# A helical minibinder against a major sperm protein domain

The starting design was a three-helix minibinder lying across the strands and loops of an MSP (major sperm protein) domain-containing protein from *Ditylenchus destructor*.

Target: MSLAVIPPAVEVAASGGVTTHRLFSLSAKRLAFKVKSTNNDHYSVNPVYGFIEPTQSAILEVTRLEGPPTKPPGDRLVIQYLEVGADVTDATELFKRGSPPHVKVALIATKKPPGRRY

Starting design: NLSKEIKKLEKKLDKRQDEVREEYEKNGKNSPKAKRALERFFKQLRKVYLARGSKQGLSKKSIDEAEEQLEEQAKKQ

Predicted starting complex, target first:
């Protein structure tokens, strides 16, 4: 409901690479977020937890580790978020319970070089 | 050059984000003005994605996946 991410899909070499994403707050309130991957063997994220002040954005780095190309149903980042007060300084406990809202990023690993424009 | 154009598009995206927040505060998130500001934000987000993708040479398959995810993000608003 109150978070957007760009790019919402990335293509990376299966052998490795880094992608950068921006998380935009679409809330008048402060957001906390947690970033998960459906494939922790081949992707790592930085940061895992963070905060976004109203009208601001955050930067997320995703590192692809060597592994096989993307298999169905595909790999995703899942970025959970919650509205929080200004007094919250530690996001780690916030995401242990419930079903917080989230947005997803498609992660596509290929053996071909990224290459052709459309 | 293309890097300059992408930076311009990203600055406009920041402006569209601010417009969404301002409309939420003034008129509420369900107001027609807030919904139009949100539509403009996602339209700009798509422009930034496509401009960055053209610099990188993304495949049609990747672009199709991105369009699907952008539609999902917009629906959640």
């Amino acid at each position: 409901m109150s978070l957007a991410v760009i790019p919402p899909a990335v293509e990376v070499a299966a052998s490795g690479g880094v992608t950068t994403h921006r998380l935009f707050s679409l809330s008048a309130k402060r957001l906390a977020f947690k970033v998960k991957s459906t494939n922790n063997d081949h992707y790592s994220v930085n940061p895992v937890y963070g905060f976004i002040e109203p009208t601001q954005s955050a930067i997320l780095e995703v590192t692809r580790l060597e592994g096989p190309p993307t298999k169905p149903p595909g790999d995703r980042l899942v970025i959970q978020y919650l509205e929080v007060g200004a007094d919250v300084t530690d996001a780690t406990e916030l995401f242990k319970r419930g079903s917080p809202p989230h947005v997803k990023v498609a992660l596509i690993a290929t053996k071909k070089p990224p290459g052709r424009r459309y | 050059n293309l890097s300059k154009e992408i930076k311009k598009l990203e600055k406009k995206l920041d402006k569209r984000q601010d417009e969404v927040r301002e409309e939420y505060e003034k008129n509420g998130k369900n107001s027609p003005k807030a919904k139009r500001a949100l539509e403009r934000f996602f339209k700009q987000l798509r422009k930034v994605y496509l401009a960055r993708g053209s610099k990188q040479g993304l495949s049609k398959k990747s672009i199709d996946e991105a369009e699907e995810q952008l539609e999902e993000q917009a629906k959640k608003q």

Helix 1 rested against target F24 and T55, with a salt bridge from binder D14 to target R22. Helix 2 laid hydrophobic side chains over target A4, I6, F24 and L26. Helix 3 ran from target E11 past P8 to the target's N-terminus.

All structures and binding outcomes here were computed, and none was measured. Each mutant was built on, and compared with, the best design so far, called the template.

## The flanking helices and the hydrophobic center

The first mutant was Q17H/S62T. Binder Q17 had touched target F24 and T55 and hydrogen-bonded to the S25 and Q56 backbone, while binder S62 bonded to target E11. The pair was predicted to strengthen binding greatly and became the template. H17 bonded to the target backbone at S25 and T55, and T62 kept E11 while reaching A9 and I108. Binder R21 and Y24 also gained contacts. The ring and the extra methyl probably added packing without sacrificing hydrogen bonds, though their shares could not be separated.

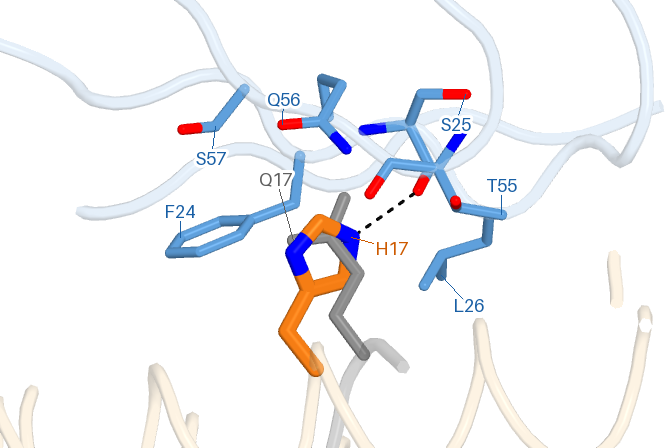
Q17H beside target F24, S25, T55 and Q56, with the old side chain gray, the new one orange and the target's residues blue. The close-ups each come from a single predicted structure, whose polar contacts are dashed; a bond that most other predictions lack is treated as absent in the text.

L45W/Q56E replaced a leucine lying against target I6 and F24 and a glutamine grazing target P114 and G115. It was expected to hurt badly. W45 reached target V5 and P8 but left F24, and binder Y49 and L70 lost contacts, suggesting that the indole crowded its neighbors.

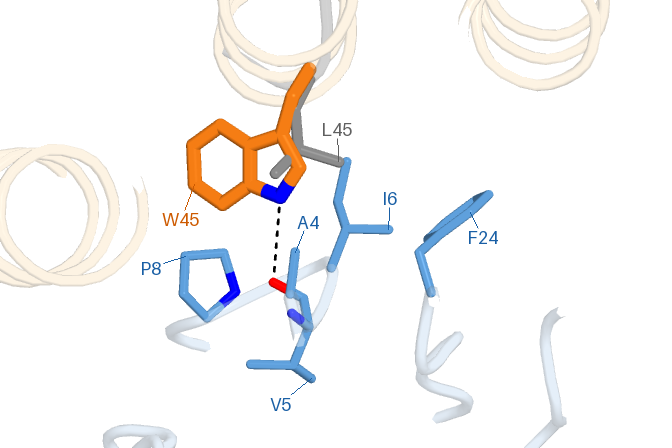
L45W with target V5, I6, P8 and F24.

In F42V/G57A, the phenylalanine had covered target A4 and L26, and the glycine had made a backbone hydrogen bond with target G115. Predicted binding was essentially unchanged. The binder shifted, V42 met target M1, and new contacts elsewhere may have offset the losses, which included that between binder L45 and target F24.

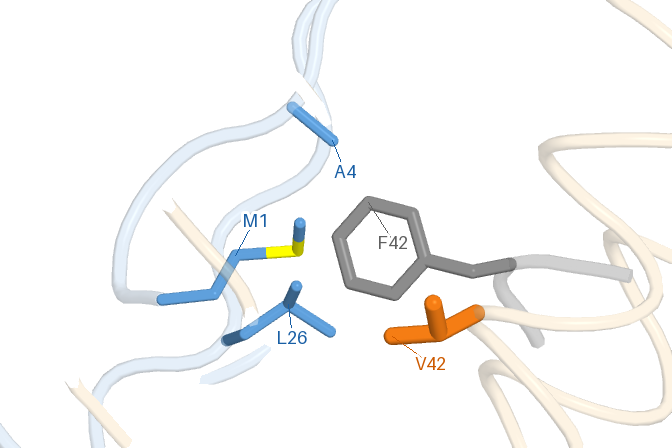
F42V with target M1, A4 and L26.

L58P/L70V altered leucines touching target E11 and P8, respectively. The mutant was predicted to destabilize the complex severely. Neither replacement held a lasting contact, and the binder moved. Proline may have distorted the loop, and valine may have been too short to reach P8.

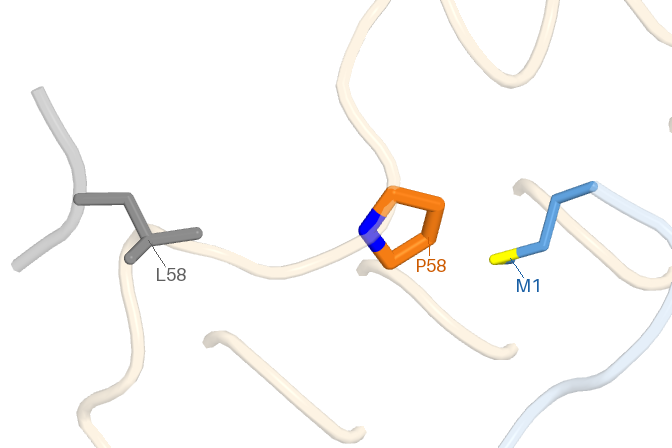
L58P with target M1, the old binder superimposed on the new pose.

## Helix 1 and its neighbors

Y24F/Q77N changed a tyrosine that bonded to the target L26 backbone and touched L26, S27, A28 and T55, plus a glutamine bonded to target S2. It was expected neither to help nor to hurt. The new phenylalanine kept only target L26, and N77 moved to M1, so the lost hydrogen bonds seemed dispensable.

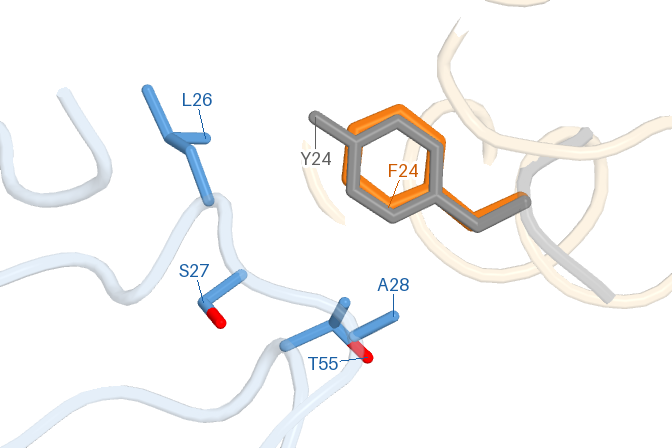
Y24F with target L26, S27, A28 and T55.

Binder L13 and F41 both leaned against target F24, and F41 also against L26. Changing them together, L13I/F41M, was predicted to weaken binding sharply. Both kept their partners, but binder L45 lost target F24 and binder V48 lost target I6. The altered shapes may have disturbed packing across the whole patch.

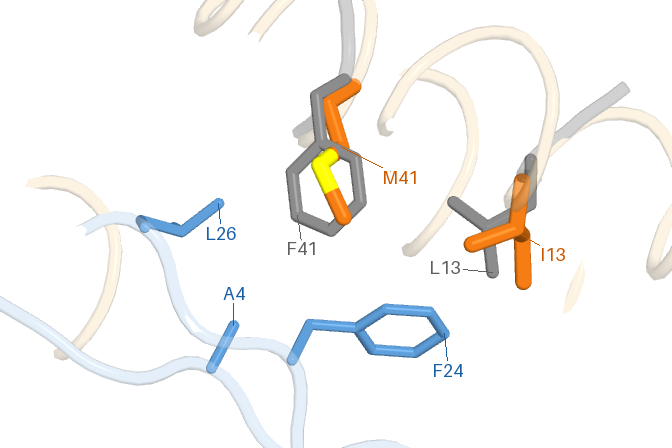
F41M and L13I with target A4, F24 and L26.

R21Q/A66W exchanged an arginine bonded to the target T55 backbone and an alanine against target P8. A large impairment of binding was predicted. Q21 touched T55 without the bond, and W66 stayed at P8, but helix 2 lost contacts with target A4, A9 and F24. The tryptophan perhaps wedged the surfaces apart.

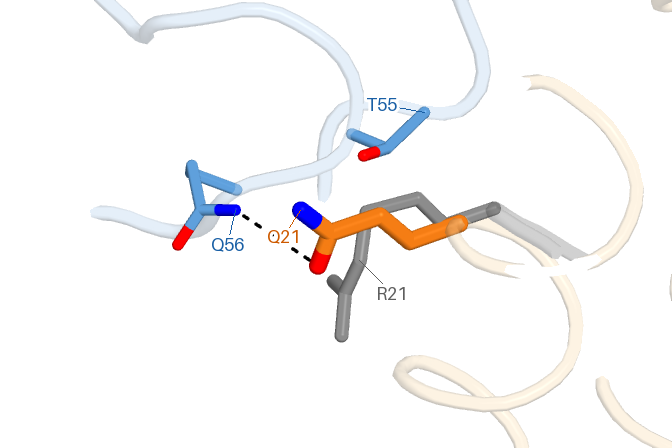
R21Q with target T55 and Q56.

## The proline ridge and the binder's loop

F42L/Y49R removed the ring over target A4 and L26 and a tyrosine that spanned target I6, P7 and P8 and bonded to the A9 backbone. This was predicted to weaken binding greatly. The binder shifted, bringing L42 to target I6 and R49 to L26. Since valine had been tolerated at 42, a charge on this nonpolar ridge was the likelier culprit.

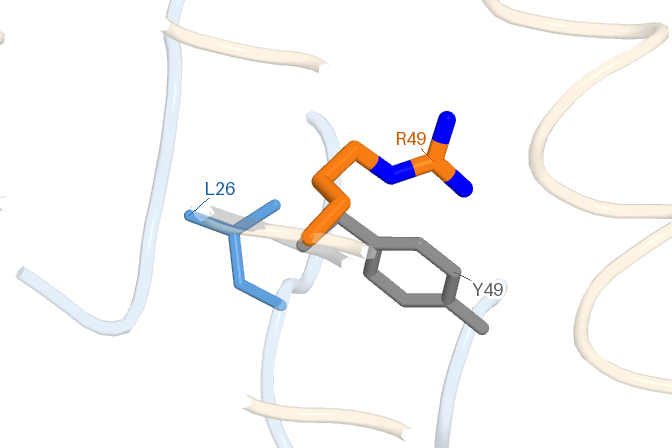
Y49R with target L26, the old binder overlaid on the new pose.

G57L/A66V enlarged the glycine bonded to target G115 and the alanine facing target P8. It was expected to hurt severely. The binder could not be placed reliably, so there were no contacts to explain why.

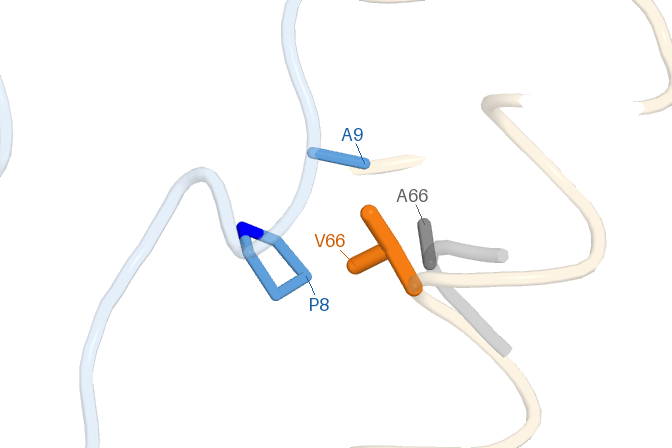
A66V with target P8 and A9, the mutant superimposed on the template's pose.

G57P/S59D changed the same glycine and a serine that hydrogen-bonded to target E11. The prediction was a greatly destabilized complex. The binder sat differently, with P57 at target T55 and D59 out of contact. Aspartate could have repelled E11, and proline could have strained a loop that had accepted alanine.

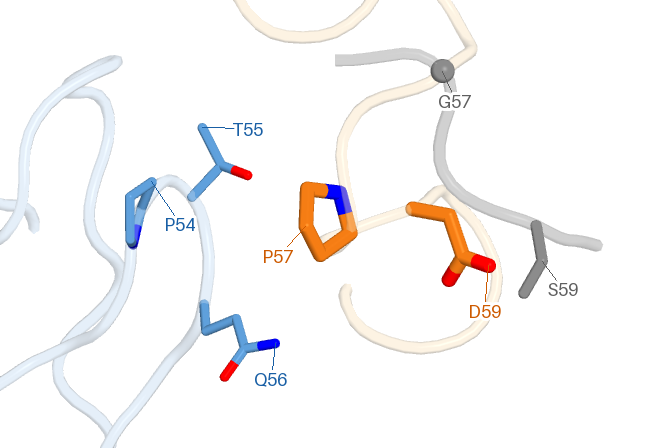
G57P and S59D with target P54, T55 and Q56, the old binder overlaid on the new pose.

K55H/A66L paired a lysine that had no regular partner with the alanine at target P8. It was predicted to impair binding. H55 remained uninvolved and L66 still touched P8, but binder H17, F42 and L45 lost contacts, again suggesting too little room at 66.

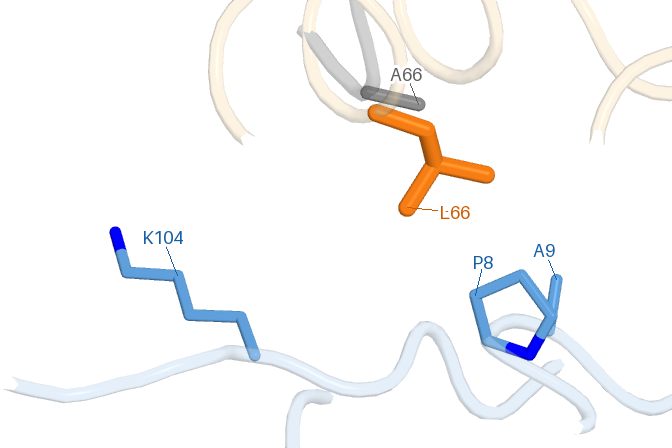
A66L with target P8, A9 and K104, the old binder superimposed on the new pose.

R21L/A66V revisited the arginine bonded to target T55 and the alanine against target P8. This mutant was predicted to weaken binding. It docked differently, with L21 near target P8, R76, K104 and A106, and V66 against target F24. A lost hydrogen bond or added bulk could each have disfavored the original arrangement.

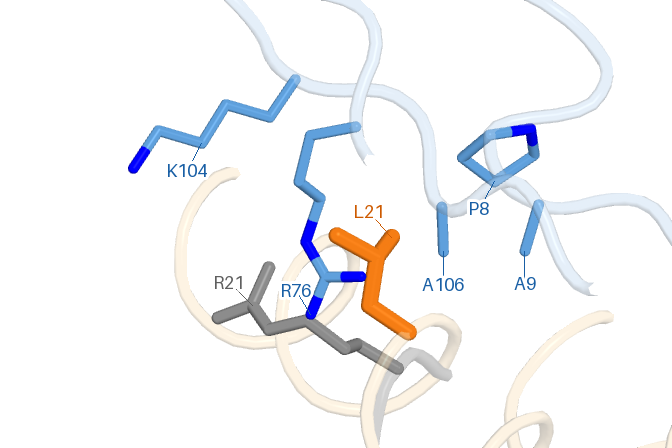
R21L with target P8, R76, K104 and A106, the old binder overlaid on the new pose.

## Around target F24 and I6

L13Y/L45I replaced two leucines touching target F24, of which L45 also touched I6. The pair was expected to hurt considerably. Both new residues contacted only target I6, which binder V48 and Y49 lost. Apparently neither the larger ring nor the β-branched chain reproduced leucine's fit.

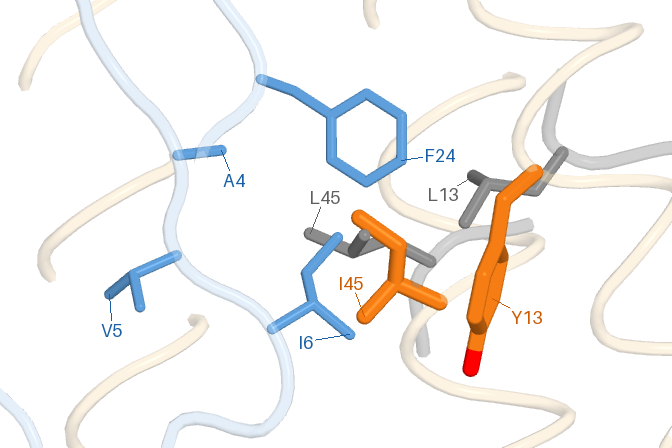
L45I and L13Y with target A4, V5, I6 and F24.

L13I/Q77W changed the leucine at target F24 and the glutamine bonded to target S2. Binding was predicted to be strongly impaired. I13 kept F24 and W77 touched target M1, while binder R21, L45 and V48 lost interactions. The L45 and V48 losses echoed L13I/F41M, casting suspicion on the shared isoleucine.

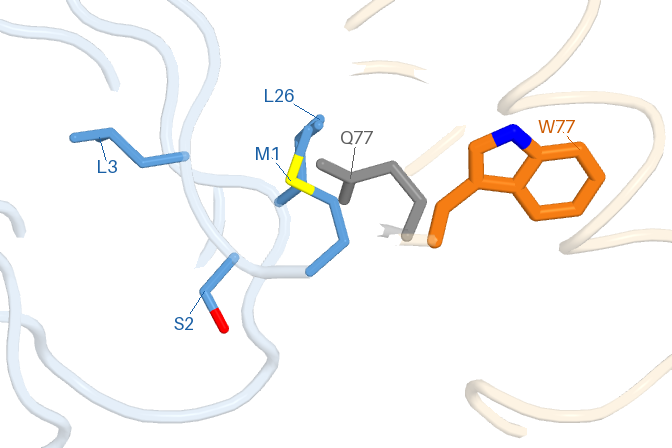
Q77W with target M1, S2, L3 and L26.

H17W/L70W put tryptophans in place of the histidine among target F24, S25, T55 and Q56 and the leucine at target P8. It was predicted to destabilize the complex drastically. No trustworthy placement emerged, leaving overcrowding as only a guess.

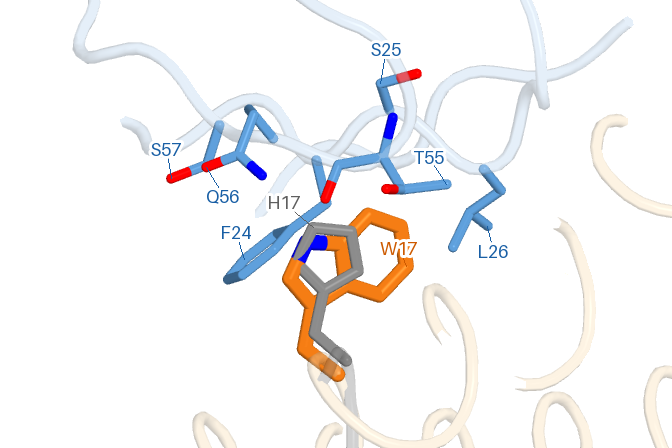
H17W with target F24, S25, T55 and Q56, the mutant superimposed on the template's pose.

L45V/R52N shortened the leucine bridging target I6 and F24 and an arginine that brushed target P7 and T20. The expectation was that it would hurt. N52 lost touch with the target, and V45 held I6 alone. Like tryptophan and isoleucine, valine missed F24, suggesting that leucine's shape suited this gap.

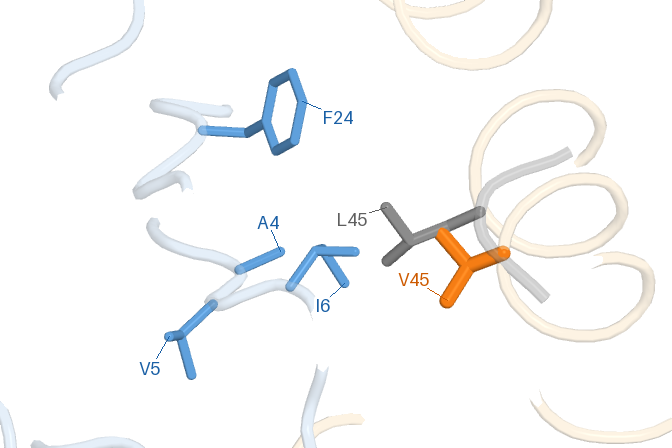
L45V with target A4, V5, I6 and F24.

## Helix 3 and the rim

In Q69F/K76R, binder Q69 had touched target P8 and K104, and binder K76 had bonded to the target H102 backbone. The mutant was predicted to improve binding and became the template. Binder R76 kept that bond, while F69 spread over target R76, K104, V105 and A106. The ring probably benefited from the nonpolar stems of those long side chains, although it was never tried alone.

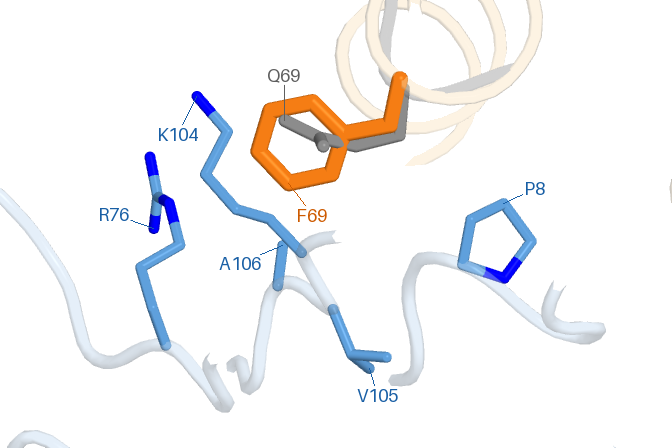
Q69F with target P8, R76, K104, V105 and A106.

Y49F/E65I altered the tyrosine along target I6 to A9 and a glutamate that touched target A106 and formed a salt bridge with target R76. No appreciable change in binding was predicted. F49 lost the A9 hydrogen bond but still covered I6, P7 and P8, and I65 only skimmed target A106 and I108. The ring seemed to matter more than either polar interaction.

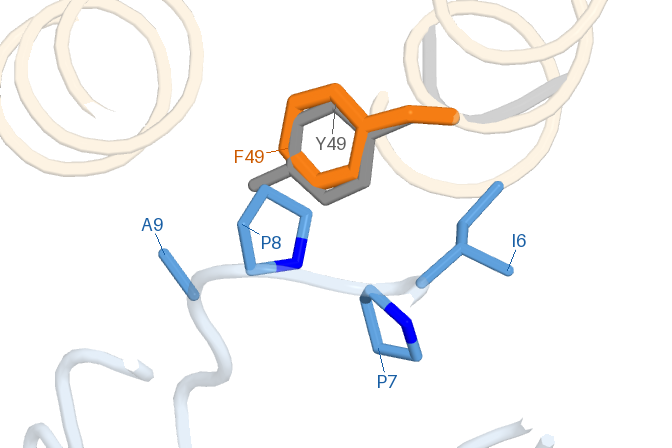
Y49F with target I6, P7, P8 and A9.

E10L/Y24Q changed a glutamate without a regular partner and the tyrosine lying over target L26, S27, A28 and T55. It was predicted to weaken binding substantially. L10 found no partner, and Q24 kept only the L26 backbone bond. The binder shifted, and H17 and R21 lost interactions with target T55. Given that phenylalanine had been tolerated, a ring may have steadied helix 1 here, though E10L could have contributed.

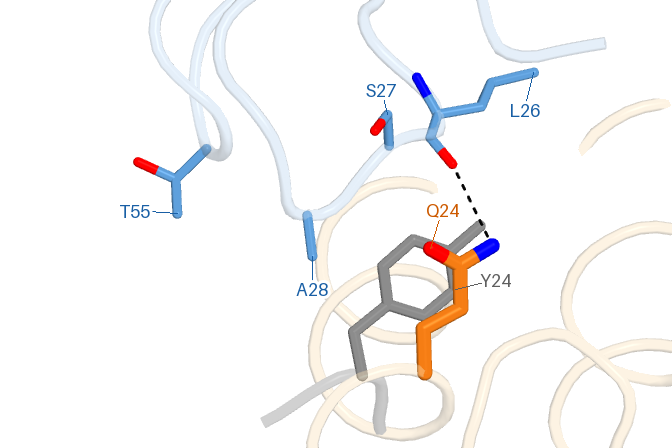
Y24Q with target L26, S27, A28 and T55.

## What this target wants from a binder

The best design overall carried Q17H/S62T/Q69F/K76R. Its interface was modelled with confidence, and it was predicted to bind far more strongly than the start.

Final design: NLSKEIKKLEKKLDKRHDEVREEYEKNGKNSPKAKRALERFFKQLRKVYLARGSKQGLSKKTIDEAEEFLEEQAKRQ

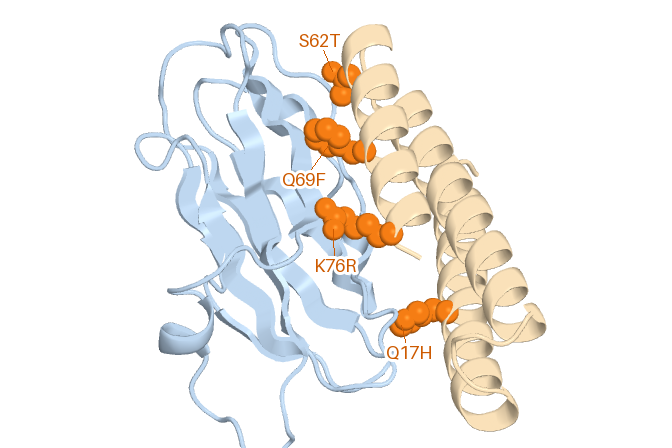
The whole final complex, with the target pale blue, the binder pale orange and side chains that differ from the start as orange spheres.

Because mutations came in pairs, preferences at single positions remained inferences. The predictions favored a closely fitted hydrophobic center over target I6, F24 and L26, with binder leucines at 13 and 45 and phenylalanine at 41. Around target P8, they favored an aromatic ring at binder position 49, alanine at 66 and leucine at 70.

On one flank, the favored binder residues were H17 and R21, bonding to the target backbone, and an aromatic at 24 against target L26. On the other, they were S59 and T62 at target E11, and F69 over target K104 to A106, accompanied by binder R76. The hydroxyls of binder Y24 and Y49, the E65 salt bridge and the F42 ring appeared negotiable.

The predictions argued against anything larger than alanine at binder position 66, tryptophan in the fitted sites, β-branching at 13 or 45, and proline in the loop at 57 or 58. They also disfavored a charged side chain on the proline ridge and an acidic one facing target E11.